Student: What surface of the target does this antibody cover?

Tutor: A patch of helices and adjoining loops on an unannotated protein from an Actinomycetes bacterium, possibly one domain of it. The patch mixes charged and nonpolar side chains. All structures and binding outcomes here are computed, not measured.

Student: The target sequence is: MAIIKSVLPIIQERIAKLSEVPQMVKFLFGETIEIDSESKAKISDDVSKDVLRKSLAALAPLTVWSHDSIDAALRTVLIDEMGLKPRIAFGAVRIAVTGSHISPPLFESMELLGKDRALTRIKNAI

The starting heavy-chain and light-chain variable domains are: VH: DVQLQESGPGLVKPSQSLSLTCSVTGYSITNGALWNWIRQFPGNKLEWMGYISHAGYTTYNPSLKNRVSITRDTSKNQFFLKLNSVTAEDTARYYCTRDSEGLDYWGQGTLVTVSA VL: DIVMTQSQKFMSTSVGDRVSITCKASQNIVKYLAWYQQKPGQSPKLLIYSASTRHTGVPDRFTGSGSGTDFTLTINNMKSEDLADYFCQQDLMSPLTFGAGTKLELK

How do they meet?

Tutor: Numbering runs sequentially along each chain, not by an antibody scheme. Heavy-chain Asp99 and light-chain Asp91 form salt bridges with target Lys85, and heavy-chain Glu101 pairs with target Arg87. Light-chain Leu92 and Ser94 make backbone hydrogen bonds to the target loop from Gly83 to Lys85, while heavy-chain Tyr57 rests against target Arg75.

Student: Do heavy-chain Gly32→Glu and Thr59→Tyr improve or spoil binding?

Tutor: They improve predicted binding, and both enter the working design. Thr59 has no lasting contact, whereas the longer tyrosine lies against target Ile79 and hydrogen-bonds to target Asp80. Heavy-chain position 32 makes no steady contact either way. The tyrosine offers the visible explanation, but the trial does not separate the two.

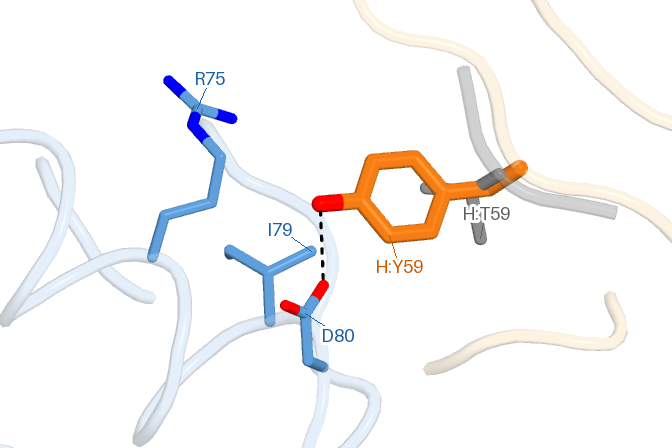
Heavy-chain Thr59→Tyr, with the old side chain gray, the new one orange, and target Arg75, Ile79 and Asp80 blue. The close-ups each come from a single predicted structure, whose polar contacts are dashed; the text follows the consensus of the predictions, so the two can differ.

Student: Which way does affinity shift with heavy-chain Tyr59→Gln plus light-chain Lys31→Asn and His55→Asn?

Tutor: Neither way, by prediction, so the working design stays. Glutamine still touches target Ile79 but loses the bond to Asp80, and neither light-chain position engages the target. Heavy-chain Tyr51 also leaves target Pro86, and heavy-chain Tyr57 loses a hydrogen bond to target Asp71, so these contacts seem dispensable here.

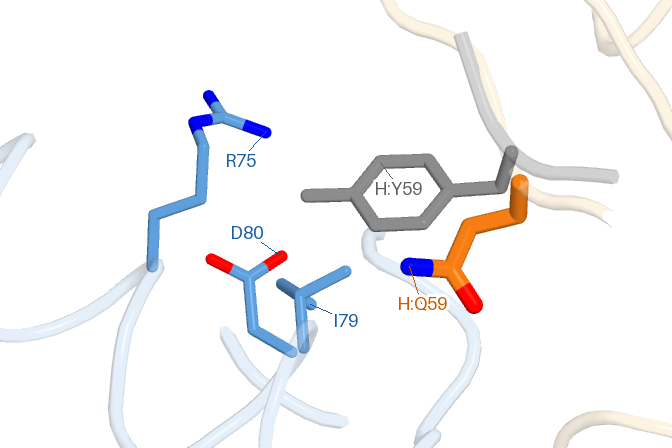
Heavy-chain Tyr59→Gln beside target Arg75, Ile79 and Asp80.

Student: Do heavy-chain Tyr51→Asp and Tyr57→Leu with light-chain Asp91→Ser make a stronger or weaker candidate?

Tutor: A far weaker one in the prediction. No reliable pose emerges, so only the old contacts can guide us. The tyrosines lie against target Pro86 and Arg75, and Asp91 pairs with target Lys85 and Arg87. Losing two rings and a central charge plausibly costs too much.

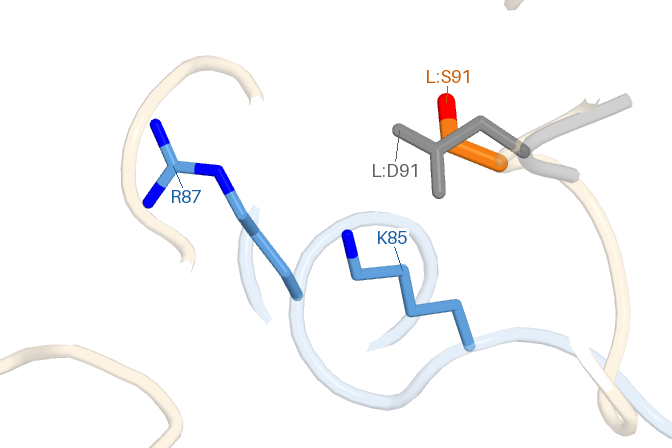
Light-chain Asp91→Ser with target Lys85 and Arg87.

Student: What is the verdict on heavy-chain Asp99→Ala with light-chain Met93→Lys: tighter, looser or the same?

Tutor: Much looser, as modelled, and the binder cannot be placed with confidence. Alanine cannot supply Asp99's salt bridges to target Lys85 and Arg87. Lysine replaces a methionine that rests on target Leu84, adding positive charge near an already positive patch. Either could be responsible.

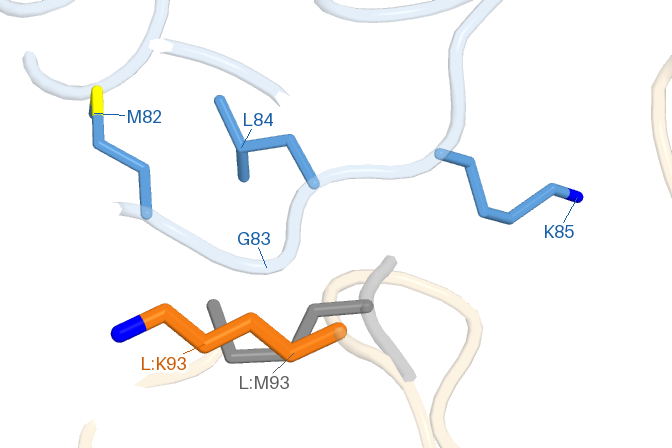
Light-chain Met93→Lys with target Met82, Gly83, Leu84 and Lys85.

Student: Do heavy-chain Asp99→Glu and light-chain Tyr32→Phe help or harm binding?

Tutor: They are predicted to harm it. Glutamate keeps the bridge to target Lys85 but loses Arg87, while phenylalanine touches target Ile88 as tyrosine does. Light-chain Met93 slips off target Leu84, although heavy-chain Glu32 gains a bridge to target Arg14. The acid's length may matter as well as its charge.

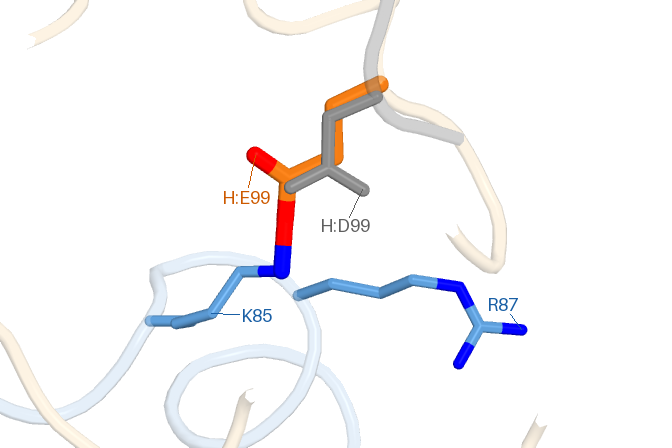
Heavy-chain Asp99→Glu beside target Lys85 and Arg87.

Student: Where does affinity go with heavy-chain Ser53→Asp and Ala55→Val plus light-chain Tyr32→Glu?

Tutor: Upward, in the prediction, and all three join the working design. Asp53 forms a salt bridge with target Arg75, where serine has no stable contact. Light-chain Glu32 still leans on target Ile88 and adds a bridge to Arg87. Heavy-chain position 55 stays out of contact. Elsewhere, heavy-chain Glu32 pairs with target Arg14, and heavy-chain Tyr57 loses its bond to target Asp71. Matching acids to arginines is the likely benefit.

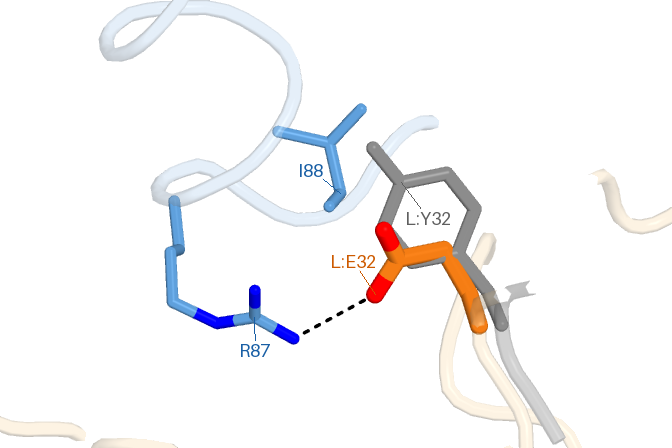
Light-chain Tyr32→Glu beside target Arg87 and Ile88.

Student: Is a variant with heavy-chain Tyr57→Gln and light-chain Asp91→Trp stronger or weaker?

Tutor: Far weaker, as computed. Glutamine stays against target Arg75 and adds a hydrogen bond. Tryptophan touches target Lys85 but forfeits the bridges to Lys85 and Arg87. Its bulk may also disturb its neighbours: light-chain Glu32, Leu92 and Leu96 lose interactions with target Arg87, Ile88 and Lys85, respectively.

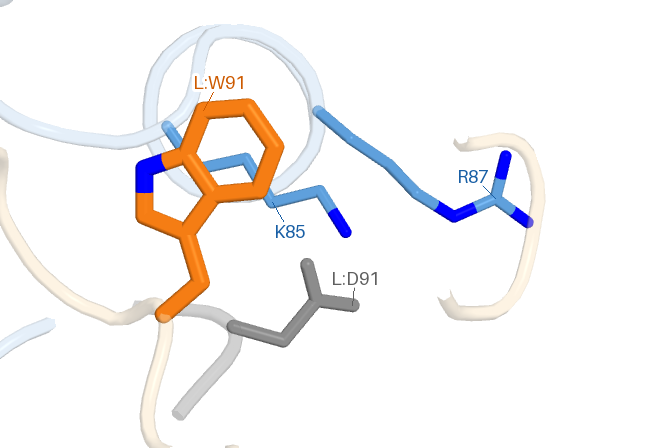
Light-chain Asp91→Trp beside target Lys85 and Arg87.

Student: Tighter or looser with heavy-chain Ser100→Asn plus light-chain Val30→Asn and Glu32→Ile?

Tutor: Looser, by prediction. Heavy-chain position 100 loses its backbone hydrogen bond to target Arg87. Asn30 gains a hydrogen bond to target Asp45 but gives up Val47, and Ile32 keeps target Ile88 without bridging to Arg87. Light-chain Leu92 and Met93 lose nonpolar contacts too, leaving several possible causes.

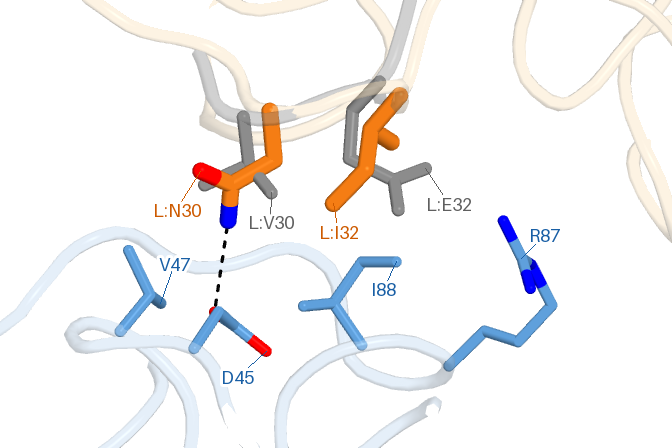
Light-chain Val30→Asn and Glu32→Ile with target Asp45, Val47, Arg87 and Ile88.

Student: Do heavy-chain Ser100→Asn and Glu101→Asp with light-chain Glu32→Ile improve or spoil binding?

Tutor: They spoil modelled binding. Here Asn100 keeps the backbone bond to target Arg87, and Asp101 bridges to that arginine, which Glu101 only grazes. Ile32 again lacks the light-chain salt bridge, and the new pairing apparently does not compensate.

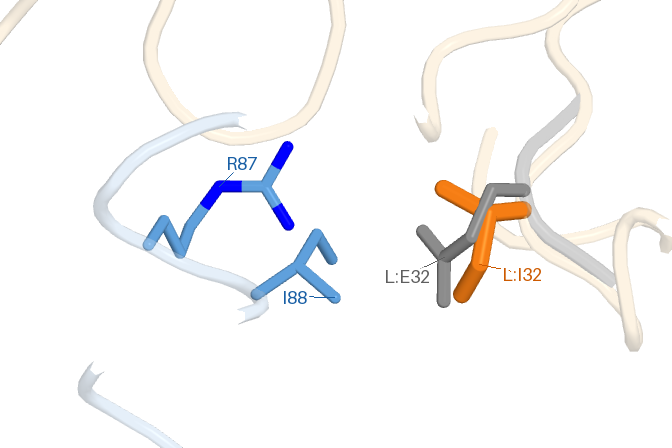
Light-chain Glu32→Ile beside target Arg87 and Ile88.

Student: Which way do heavy-chain Ser100→Asn and light-chain Glu32→Ile move affinity by themselves?

Tutor: Downward, as predicted. The backbone bond to target Arg87 and the contact with target Ile88 survive, and heavy-chain Glu101 picks up a bridge to Arg87. This pair suffices for a decline, and I suspect the missing light-chain charge.

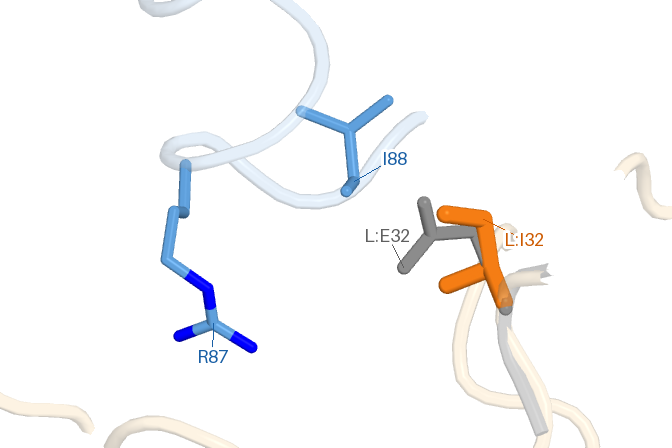
Light-chain Glu32→Ile with target Arg87 and Ile88.

Student: Do heavy-chain Asn31→Lys, Leu34→Val and Asp99→Asn give a stronger or weaker candidate?

Tutor: A much weaker one is expected. Lys31 merely brushes target Glu13, and the shorter Val34 no longer reaches target Pro86. Asn99 has aspartate's shape without its charge, so the salt bridge to target Lys85 becomes a hydrogen bond. Both losses plausibly loosen the centre of the interface.

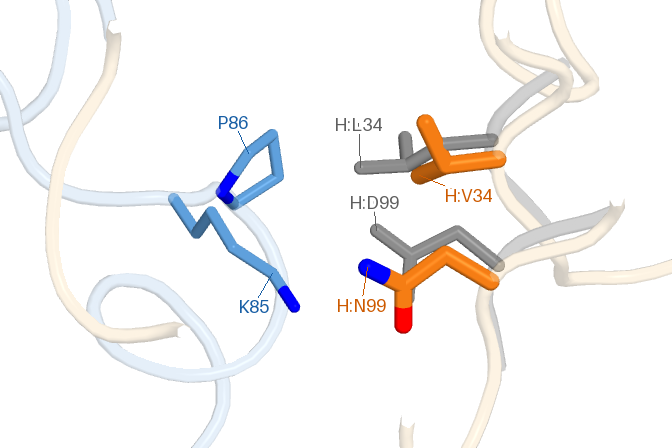
Heavy-chain Asp99→Asn and Leu34→Val with target Lys85 and Pro86.

Student: Your verdict on heavy-chain Tyr57→Asp, Ser100→Tyr and Glu101→Asp?

Tutor: Far looser, in the prediction. Asp57 trades the ring's packing against target Arg75 for a salt bridge. Tyr100 loses the backbone bond to target Arg87, which either acid at heavy-chain position 101 hardly reaches. An extra charge pair does not seem to offset the lost packing and hydrogen bond.

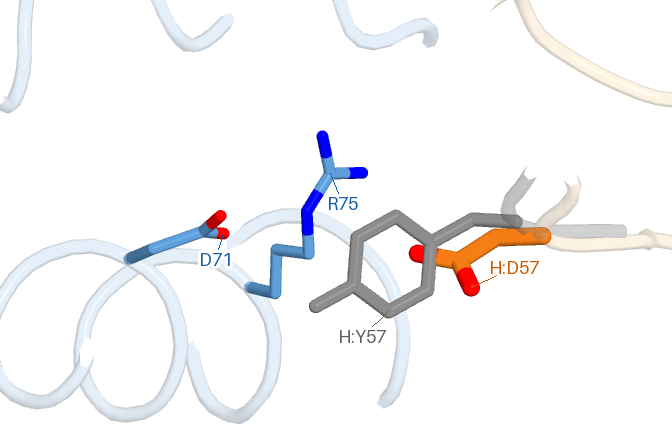
Heavy-chain Tyr57→Asp beside target Asp71 and Arg75.

Student: Do heavy-chain Leu34→Ile, Tyr51→Arg and Asp99→Asn help or hurt?

Tutor: They hurt predicted binding badly, leaving no trustworthy pose. In the working design, Leu34 rests on target Pro86, Tyr51 skims target Ile79 and Pro86, and Asp99 pairs with target Lys85. Removing an acid while adding arginine probably suits this positive surface poorly.

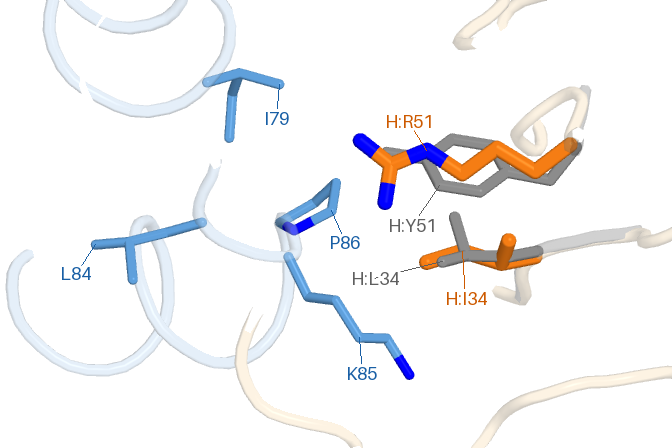
Heavy-chain Tyr51→Arg and Leu34→Ile, laid onto the working design's pose, with target Ile79, Leu84, Lys85 and Pro86.

Student: How does affinity respond to heavy-chain Asp53→Ser and Tyr59→Thr plus light-chain Glu32→Asp?

Tutor: Computed affinity drops steeply. The two reversions remove the bridge to target Arg75 and most contact with target Ile79. The shorter Asp32 misses target Arg87 and scarcely meets Ile88, suggesting that reach matters. Heavy-chain Glu32 also loses target Arg14, though heavy-chain Glu101 gains a bridge to Arg87.

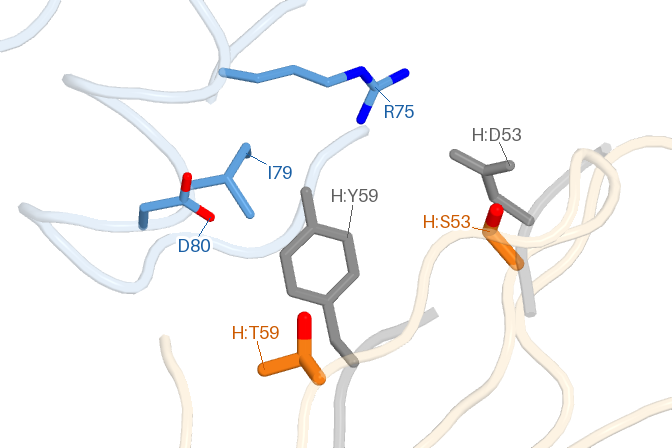
Heavy-chain Tyr59→Thr and Asp53→Ser with target Arg75, Ile79 and Asp80.

Student: Stronger or weaker with heavy-chain Asp99→Gln and light-chain Asp91→Val?

Tutor: Far weaker, as modelled, with no dependable placement of the binder. Both acids that hold target Lys85 become neutral, and valine cannot bridge to target Arg87 either. That probably leaves the lysine without a countercharge.

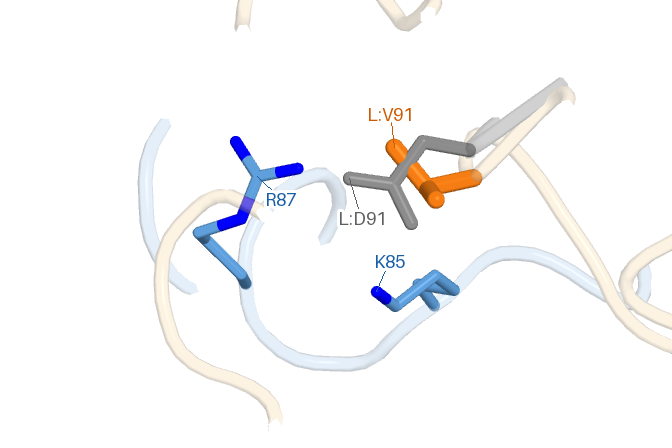
Light-chain Asp91→Val, laid onto the working design's pose, with target Lys85 and Arg87.

Student: Tighter, looser or the same with heavy-chain Tyr57→Gln and light-chain Asp91→Glu?

Tutor: Looser, by prediction. Glutamine keeps little of tyrosine's contact with target Arg75, and Glu91 bridges to target Arg87 but loses Lys85. The decline is smaller than with Gln57 and Trp91, so glutamate appears better tolerated than tryptophan, perhaps because it keeps the charge.

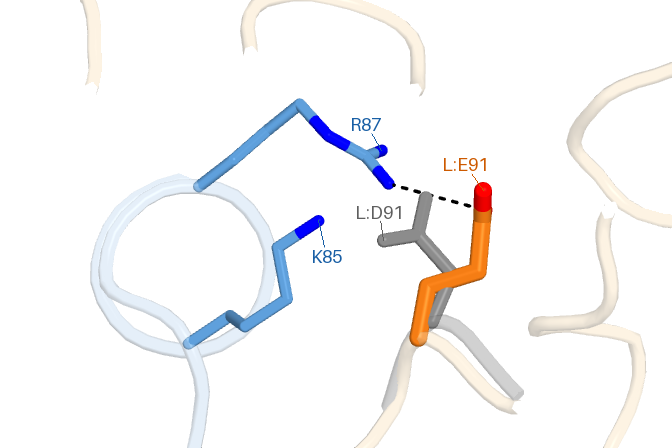
Light-chain Asp91→Glu beside target Lys85 and Arg87.

Student: Do heavy-chain Val55→Glu and Ser100→Asn with light-chain Pro95→Thr improve or spoil binding?

Tutor: They improve predicted binding, and all three are kept. Their own contacts do not explain it: Glu55 brings a like charge near target Asp71, Asn100 loses the backbone bond to target Arg87, and light-chain position 95 has no steady contact either way. The benefit may be indirect, since light-chain Asp91 gains a backbone hydrogen bond to Arg87, light-chain Met93 meets target Gly83, and light-chain Ser94 bonds to the backbone of target Leu84.

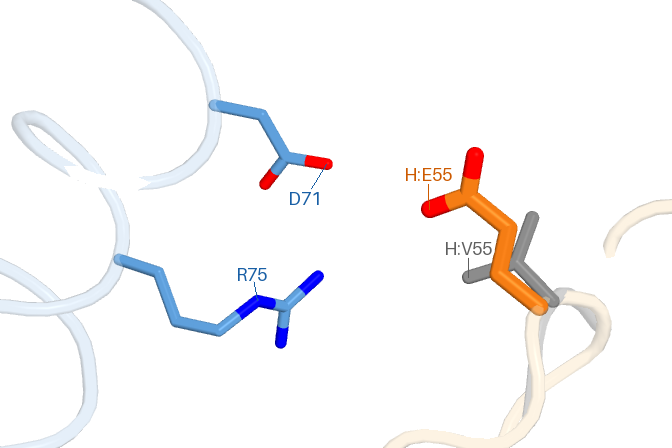
Heavy-chain Val55→Glu beside target Asp71 and Arg75.

Student: Which design is best overall?

Tutor: This one, which is predicted to bind far better than the start, with a confidently modelled interface. It carries heavy-chain Gly32→Glu, Ser53→Asp, Ala55→Glu, Thr59→Tyr and Ser100→Asn, plus light-chain Tyr32→Glu and Pro95→Thr.

Its sequence is: VH: DVQLQESGPGLVKPSQSLSLTCSVTGYSITNEALWNWIRQFPGNKLEWMGYIDHEGYTYYNPSLKNRVSITRDTSKNQFFLKLNSVTAEDTARYYCTRDNEGLDYWGQGTLVTVSA VL: DIVMTQSQKFMSTSVGDRVSITCKASQNIVKELAWYQQKPGQSPKLLIYSASTRHTGVPDRFTGSGSGTDFTLTINNMKSEDLADYFCQQDLMSTLTFGAGTKLELK

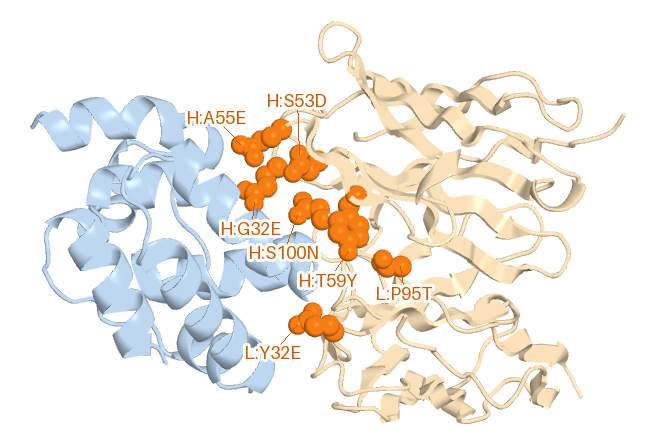
The whole final complex, with the target pale blue, the binder pale orange and side chains that differ from the start as orange spheres.

Student: What does this target want from a binder?

Tutor: The predictions favor acids of suitable length facing its positive residues: heavy-chain Asp99 and light-chain Asp91 at target Lys85, light-chain Asp91 and Glu32 at target Arg87, heavy-chain Asp53 at target Arg75, and heavy-chain Glu32 at target Arg14.

Around these, they favor nonpolar and aromatic packing, with heavy-chain Leu34 and Tyr51 on target Pro86, heavy-chain Tyr57 on target Arg75, and a side chain at heavy-chain position 59 long enough to reach target Ile79. Light-chain residues 92 to 94 hold the target's Gly83 to Lys85 loop through packing and backbone bonds.

They disfavor variants that neutralize or lengthen the two central aspartates, shorten or neutralize light-chain Glu32, replace heavy-chain Tyr57, or add positive charge near target Lys85. Because every trial combines changes, these preferences for individual positions remain inferences.